A phenylalanine with a second one close beside it marked the hydrophobic middle of this site on the PH domain of rat IQ motif and SEC7 domain-containing protein 3.

Target sequence: TKVEKSIVGMKTVLSMPHRRLVCCSRLFEVTDVNKLQKQAAHQREVFLFNDLLVILKLCPKKKSSFTYTFCKAVGLLGMRFHLFENEYYSHGITLATPLSGSEKKQVLHFCALGSDEMQKFVEDLKESIAEVTE

Starting minibinder, 74 residues: QVSLAEFLALLSPEQREIFLFFFQFAQSPYARRELIEFFIERSIIYLKNEEDEDEESKKKLKILKKMLKKAKNN

Predicted complex (target, then binder):
Amino acid sequence: TKVEKSIVGMKTVLSMPHRRLVCCSRLFEVTDVNKLQKQAAHQREVFLFNDLLVILKLCPKKKSSFTYTFCKAVGLLGMRFHLFENEYYSHGITLATPLSGSEKKQVLHFCALGSDEMQKFVEDLKESIAEVTE
Amino acid sequence: QVSLAEFLALLSPEQREIFLFFFQFAQSPYARRELIEFFIERSIIYLKNEEDEDEESKKKLKILKKMLKKAKNN
């Protein structure tokens, strides 16, 4: 039931012509950049498309299995980001994107396990943002 | 090179459905390798956590580790 809802919602969001997958990344959602957190509970599986960022949470199942829960999809049009480093997070990124039909912005914070992982993600993200902006 | 048919046979029906959904969007060799590696790595992690370590699980784990090595080597 939970898996079916996650798959159905995800398929609806992703059903667009010319959409293609760019990369897959393991990132950790940061709830408060000024506080430490237990990273295991905040692990996100992030699928970057040429026009969309899809965020899933990996859910372990009994018998050595796993599935995904759909968390959200974030459009790249108008997205801005900045990298951050502080006493709690060495490889952080803050994403800000307009919410449809609103003056408010959706703000998300993530961190990566290392600089190489973050650099790879940022390079691909820049390219995808540029593609949707043209 | 990783055989897609062999890889899919190691996934559960649920995992296979999710993989194939994303795979339809993976048009470049880079994106395809990323996705395959991503799913193999997760399968290995959760198979290692199997408490019973039966012969089927050990066999799957060996195959998955071999596939991951192939995927990383192109």

All structures and outcomes here were predicted by computation, and none was checked by experiment.

At the start, the binder's second helix laid Phe22 against the target's Phe47 and Phe49, and Phe25 against the target loop from Leu14 to Leu21. Its third helix crossed the target's strands with Phe38, Arg42 and Tyr46. Each candidate carried two binder substitutions and was compared with the parent sequence, the best design at that point.

## Candidate 1

With phenylalanine 22 changed to isoleucine and isoleucine 45 to methionine, recognition of the target was predicted to continue essentially unaltered. The ring at 22 had touched target Met10, Phe47, Phe49 and Leu56, whereas isoleucine reached only Phe47. Position 45 stayed peripheral. The contacts did not explain why the lost packing cost so little. Neither substitution was kept.

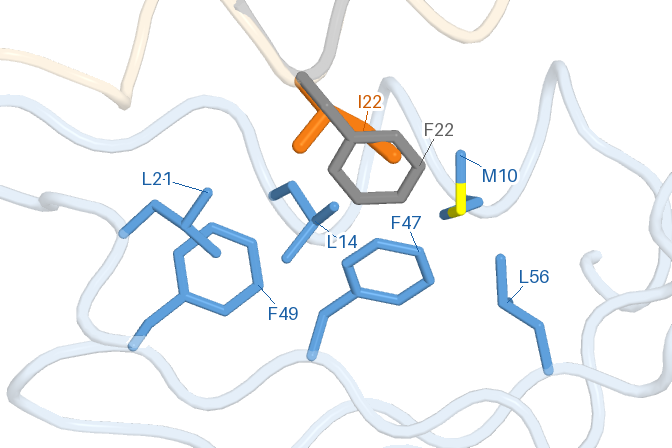
Phenylalanine 22 (gray) to isoleucine (orange), with target residues including Phe47, Phe49 and Leu56 in blue. Only one of the repeated predictions is pictured each time, with dashes for its possible hydrogen bonds; some don't hold up in repeat predictions, and the text doesn't count them.

## Candidate 2

Phenylalanine 22 to methionine and glutamine 27 to aspartate produced predicted binding equivalent to that of the parent sequence, which was retained. Methionine, flexible and hydrophobic, lay against target Met10, Leu14 and Phe47, plausibly standing in for the ring. In the binder's loop, Asp27 made closer contact with target Arg20, though no salt bridge formed.

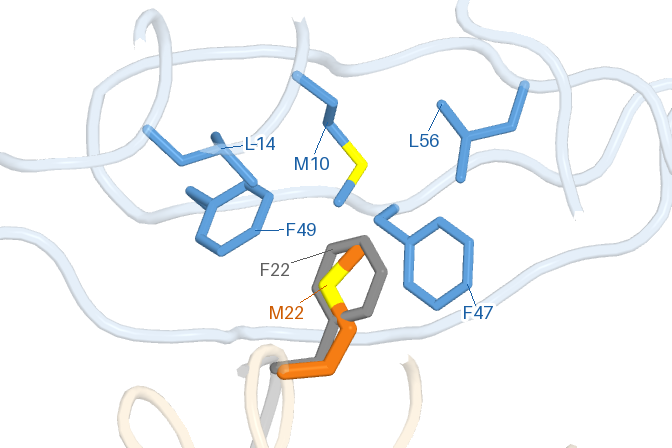
Phenylalanine 22 to methionine, near target Met10, Leu14 and Phe47.

## Candidate 3

Due to glutamate 34 to tyrosine and serine 43 to phenylalanine, the modelled interaction was undermined. Position 34 traded a salt bridge with target Lys120 for packing on target Cys23 and Cys24 and a hydrogen bond to the latter's backbone. Binder Phe43 settled on target Phe66 while binder Gln15 lost its packing there, so the new ring may have displaced an existing contact. Both substitutions were dropped.

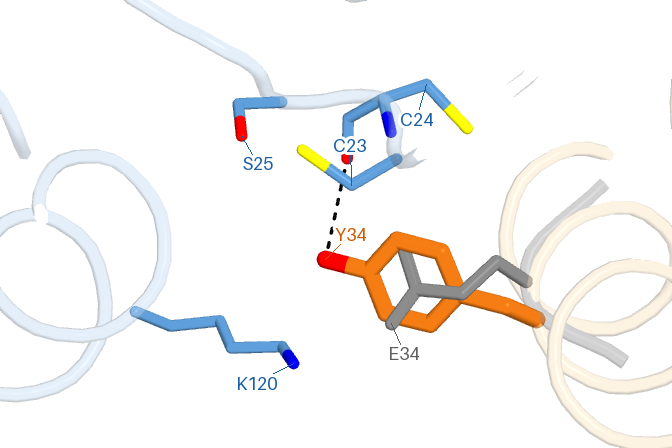
Glutamate 34 to tyrosine, with target Cys23, Cys24 and Lys120.

## Candidate 4

Once isoleucine 18 was changed to serine and tyrosine 46 to phenylalanine, predicted recognition improved. Position 18 gave up target Ile7, stayed against target Tyr68 and hydrogen-bonded to the backbone of target Ser6. Binder Phe21 and Phe22 shifted from target Met10 to Ile7, perhaps using the vacated room. Binder Phe46 kept the tyrosine's contacts with target Leu58, Pro60, Ser64 and Phe66, suggesting that the hydroxyl was dispensable. Both substitutions entered the parent sequence, their separate contributions unknown.

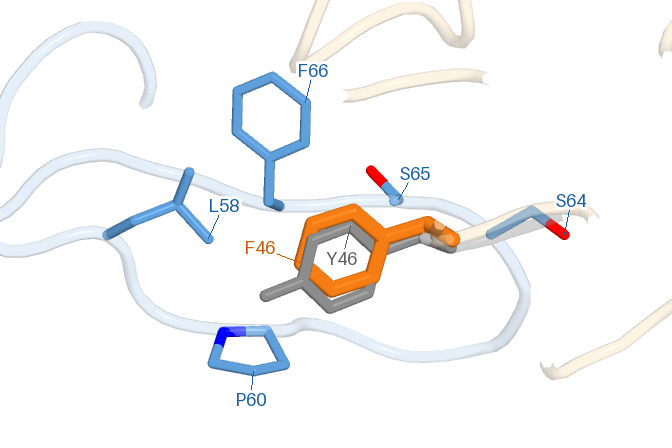
Tyrosine 46 to phenylalanine, among target Leu58, Pro60, Ser64 and Phe66.

## Candidate 5

Glutamate 17 to alanine and glutamate 50 to aspartate gave computed binding comparable to that of the new parent sequence. Position 17, previously only grazing the target, made a backbone hydrogen bond to target Ser6. The shorter acid at 50 kept target Lys63 but lost Ser64. These small exchanges at the rim were not adopted.

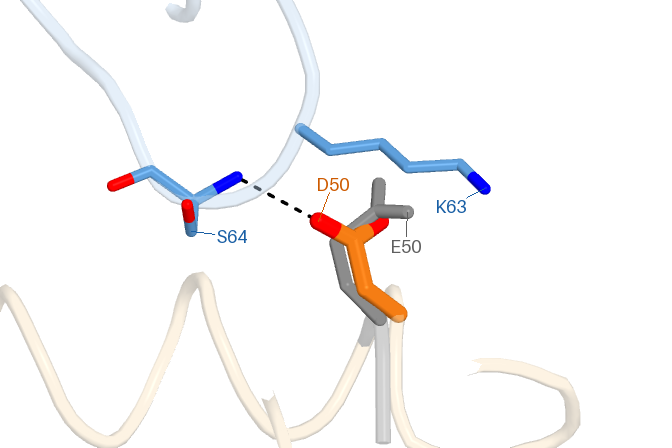
Glutamate 50 to aspartate, beside target Lys63 and Ser64.

## Candidate 6

Phenylalanine 22 to isoleucine, together with glutamine 24 to serine, weakened the predicted interaction and was discarded. Isoleucine held target Ile7 and Phe47 but lost Phe49, Leu56 and Tyr68, while position 24 lost a glancing contact with target Ser15. Binder Glu14 and Ser18 also lost their hydrogen bonds to the target. Since candidate 1 had tolerated the same isoleucine, either the changed parent sequence or the accompanying serine could explain the difference.

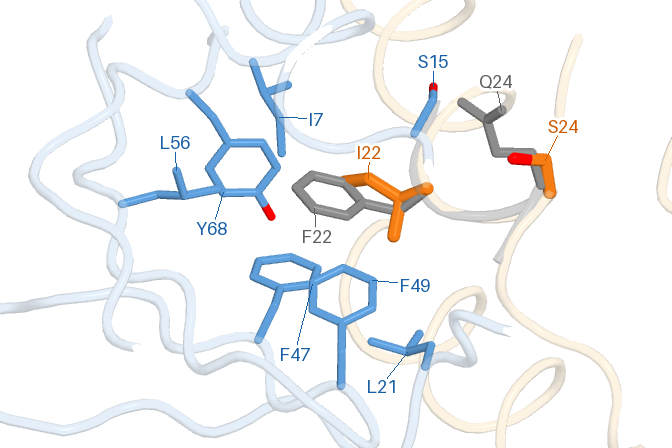
Phenylalanine 22 to isoleucine and glutamine 24 to serine, with target Ile7, Ser15, Phe47 and Phe49.

## Candidate 7

If arginine 42 went to methionine and leucine 47 to phenylalanine, recognition was expected to deteriorate. The arginine had formed a salt bridge with target Glu45 and lain along target Leu58 and Phe66. Methionine touched target Arg26 and Glu45 without pairing charges. Losing the bridge and packing probably outweighed any relief from repulsion by Arg26, although position 47, still against target Ser64, could have contributed. The parent sequence stood.

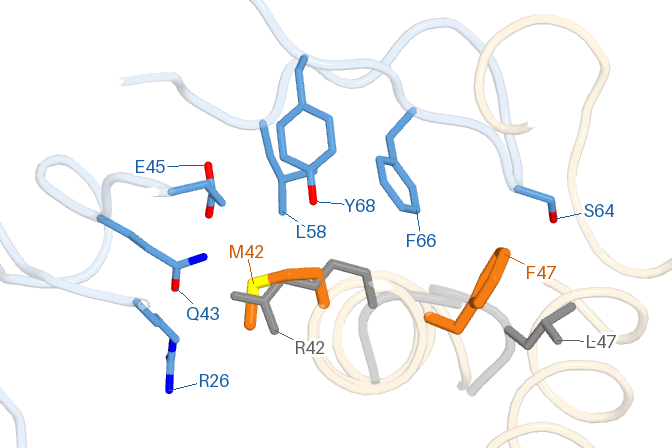
Arginine 42 to methionine and leucine 47 to phenylalanine, with target Arg26, Glu45 and Ser64.

## Candidate 8

Compared with the parent sequence, glutamate 17 to tryptophan and phenylalanine 38 to leucine produced looser predicted binding. The tryptophan merely brushed target Ile7. Leucine kept target Cys24 and Phe47 and gained Arg26, but lost Ser25 and Glu45. A flat ring may cover these strands better, though the bulky tryptophan could also have been responsible. Neither was retained.

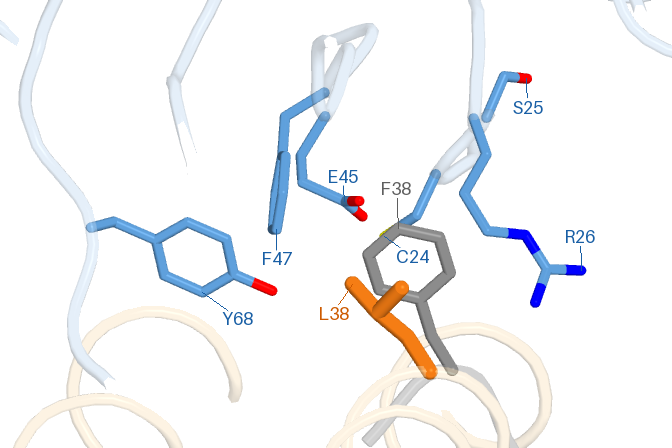
Phenylalanine 38 to leucine, with target Cys24, Ser25, Glu45 and Phe47.

## Candidate 9

Owing to glutamate 17 to tryptophan and phenylalanine 21 to tryptophan, the modelled interaction was severely undermined, and both were rejected. Binder Trp17 found no stable partner, while Trp21 preserved contact with target Ile7 and Leu14 and added Met10. These contacts did not account for so large a decline; too much bulk beside the target's first helix was one possibility.

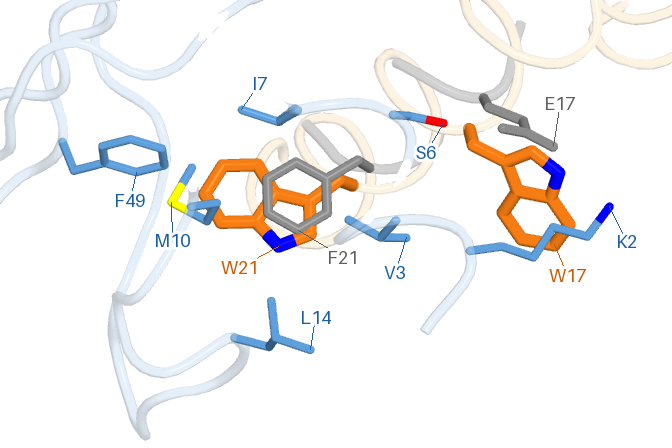
Phenylalanine 21 and glutamate 17 each to tryptophan, near target Ile7, Met10 and Leu14.

## Candidate 10

With alanine 26 changed to glutamine and leucine 35 to arginine, predicted recognition deteriorated sharply. The leucine had rested on target Leu21, which the alanine also skimmed. Afterwards the binder could not be placed reliably, leaving its new contacts unknown. A charge or a larger polar group beside that hydrophobic residue may have been disruptive. The pair was set aside.

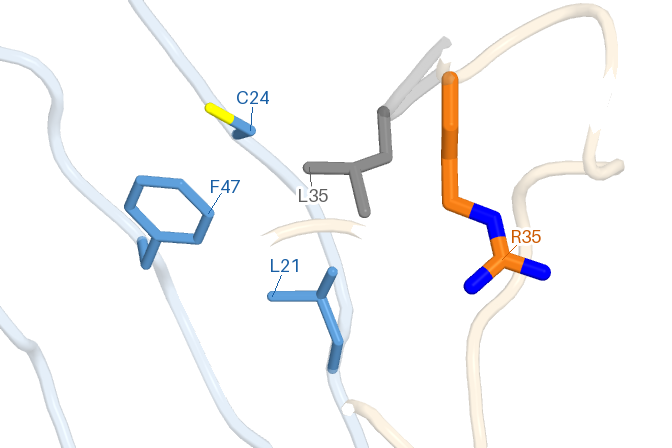
Leucine 35 to arginine, with target Leu21, Cys24 and Phe47.

## Candidate 11

Phenylalanine 25 to tyrosine and leucine 35 to valine yielded looser computed binding than the parent sequence and were not kept. Tyrosine preserved the backbone-to-backbone hydrogen bond with target Leu21 and added a bond to the backbone of target Leu14, but no longer packed against Leu14 or Ser15. The shorter valine scarcely reached target Leu21. The added hydrogen bond apparently did not compensate for thinner packing along this loop.

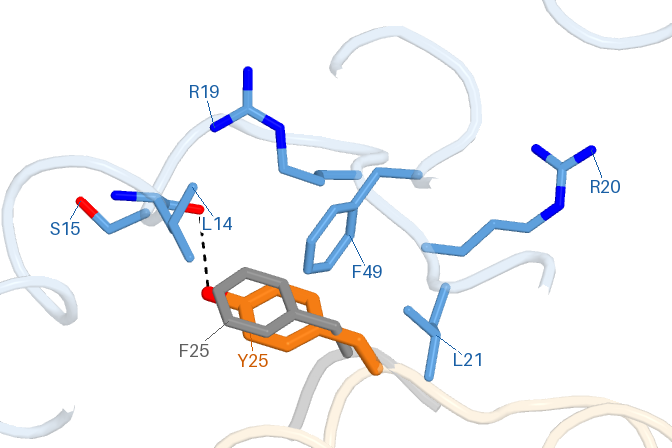
Phenylalanine 25 to tyrosine, among target Leu14, Arg19, Arg20, Leu21 and Phe49.

## Candidate 12

Through glutamate 14 to glutamine and arginine 42 to methionine, the predicted interaction was weakened, so the parent sequence remained. Position 14 lost its hydrogen bond to target Ser65. Position 42 again forfeited its salt bridge to target Glu45 and its packing on Leu58 and Phe66. This second decline strengthened the case for arginine, although methionine was not tried alone.

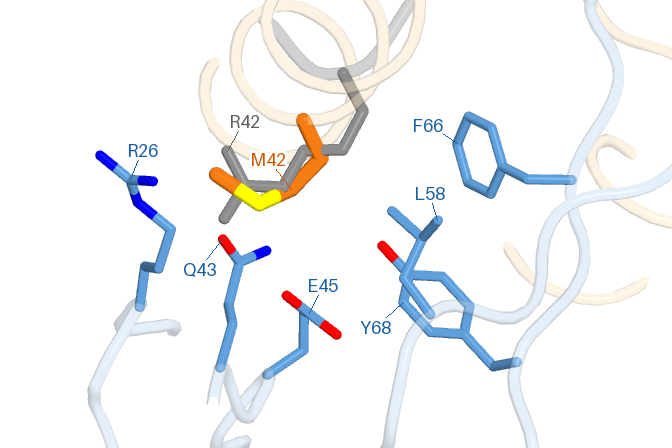
Arginine 42 to methionine, near target Arg26, Glu45, Leu58 and Phe66.

## Candidate 13

When phenylalanine 25 went to valine and glutamate 34 to isoleucine, modelled recognition deteriorated greatly. Valine still touched target Leu14, Ser15 and Phe49, but contact with target Arg19, Arg20 and Leu21 vanished, including the backbone hydrogen bond. A ring at 25 may be needed to hold the two backbones together. Isoleucine gave up the salt bridge to target Lys120 for only faint contacts. Neither went forward.

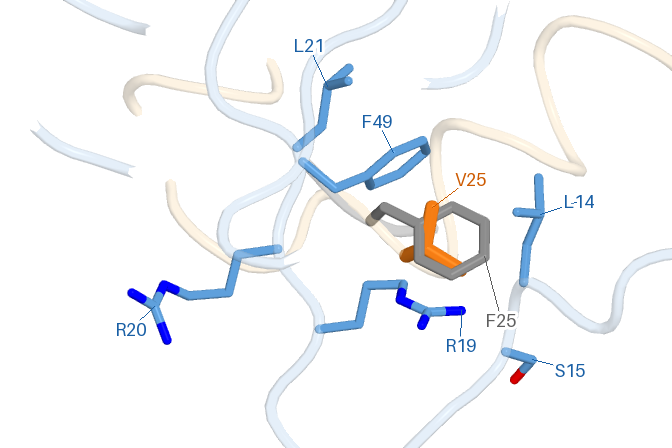
Phenylalanine 25 to valine, with target Leu14, Arg19, Arg20, Leu21 and Phe49.

## Candidate 14

Tyrosine 30 to arginine and glutamate 34 to asparagine produced tighter predicted binding than the parent sequence. Where the tyrosine had hardly engaged the target, arginine formed a salt bridge with target Asp124. Asparagine exchanged the bridge to target Lys120 for a hydrogen bond to the backbone of target Cys24. Tyrosine had also bonded there in candidate 3, so such a bond did not guarantee a gain. Both substitutions were carried forward.

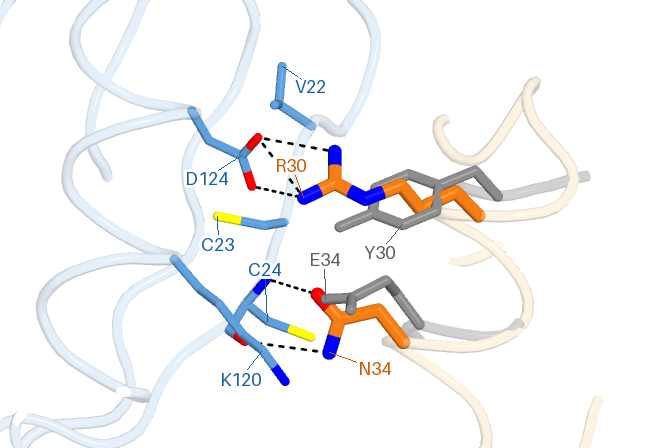
Tyrosine 30 to arginine and glutamate 34 to asparagine, with target Cys24, Lys120 and Asp124.

## Candidate 15

After glutamate 14 to asparagine and phenylalanine 22 to leucine, the computed interaction was largely undisturbed, and neither was adopted. Position 14 was marginal both before and after. Leucine kept target Phe47 but lost Ile7, Phe49, Leu56 and Tyr68. Binder Asn34 and Leu35 gained packing on target Cys24, which may have offset that loss.

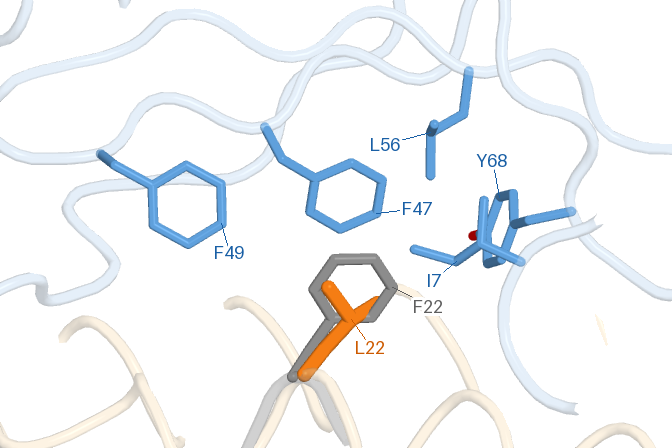
Phenylalanine 22 to leucine, with target Ile7, Phe47, Phe49, Leu56 and Tyr68.

## Candidate 16

With leucine 35 changed to tyrosine and phenylalanine 46 to methionine, recognition was expected to stay much the same. Tyrosine maintained contact with target Leu21 and extended to Phe47. Methionine reproduced the ring's contacts with target Leu58, Pro60, Ser64 and Phe66. Both positions seemed to accept another sizeable, mostly nonpolar side chain, but the parent sequence was left unchanged.

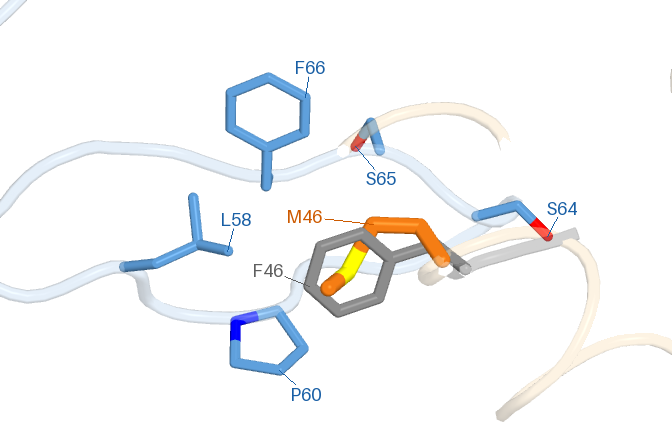
Phenylalanine 46 to methionine, among target Leu58, Pro60, Ser64 and Phe66.

## Candidate 17

Phenylalanine 21 to glycine and serine 43 to valine gave tighter modelled binding than the parent sequence, and both were kept. The ring had covered target Val3, Ser6, Ile7 and Leu14, whereas glycine only grazed Val3. Binder Phe22 and Phe25 now packed on that valine, suggesting that the target's first helix had settled into the freed space. Binder Val43 made firmer contact with target Phe66 than serine had, with less bulk than the phenylalanine of candidate 3. Either change could have supplied the gain.

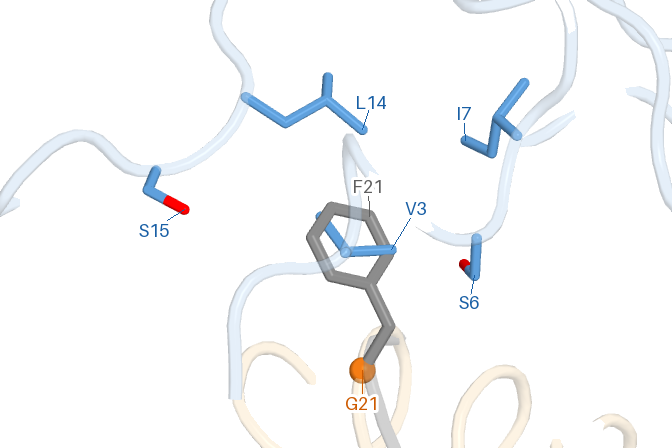
Phenylalanine 21 to glycine, beside target Val3, Ser6, Ile7 and Leu14.

## The resulting design

Candidate 17 was the best design overall: QVSLAEFLALLSPEQRESFLGFFQFAQSPRARRNLIEFFIERVIIFLKNEEDEDEESKKKLKILKKMLKKAKNN

It differed from the start by Ser18, Gly21, Arg30, Asn34, Val43 and Phe46. Its interface was modelled with confidence, and it was predicted to be a far better binder than the starting design.

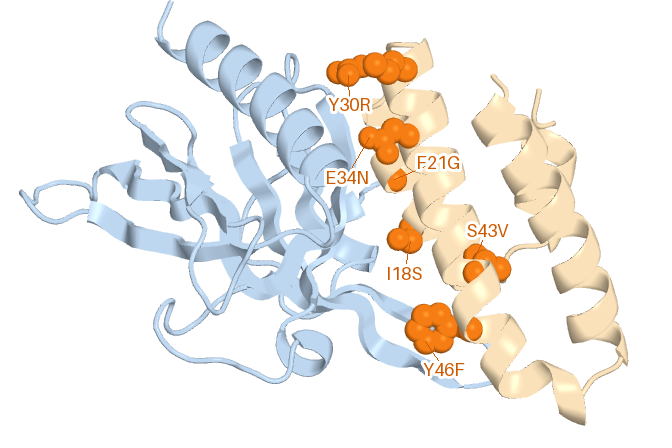
The final complex, with the target pale blue, the binder pale orange and side chains differing from the start as orange spheres.

## What the predictions favored

Because substitutions came in pairs, preferences at single positions remained inferences. The predictions favored a hydrophobic core with binder Phe25 on the target loop around Leu21, binder Phe38 over target Cys24 and Phe47, and leucine or tyrosine at binder position 35. Phenylalanine was the safest choice at 22, although smaller hydrophobic residues were often tolerated. Near target Phe66, valine suited binder position 43, and phenylalanine or methionine suited 46.

Around that core, the favored polar pairs were binder Arg42 with target Glu45, binder Arg30 with target Asp124, and binder Asn34 with the backbone of target Cys24. Small residues at binder positions 18 and 21, facing the target's first helix, accompanied predicted gains.

The binder choices to avoid, each found only in candidates predicted to bind less well, were tryptophan at 17 or 21, valine or tyrosine at 25, arginine or valine at 35, tyrosine or isoleucine at 34, leucine at 38, methionine at 42 and phenylalanine at 43.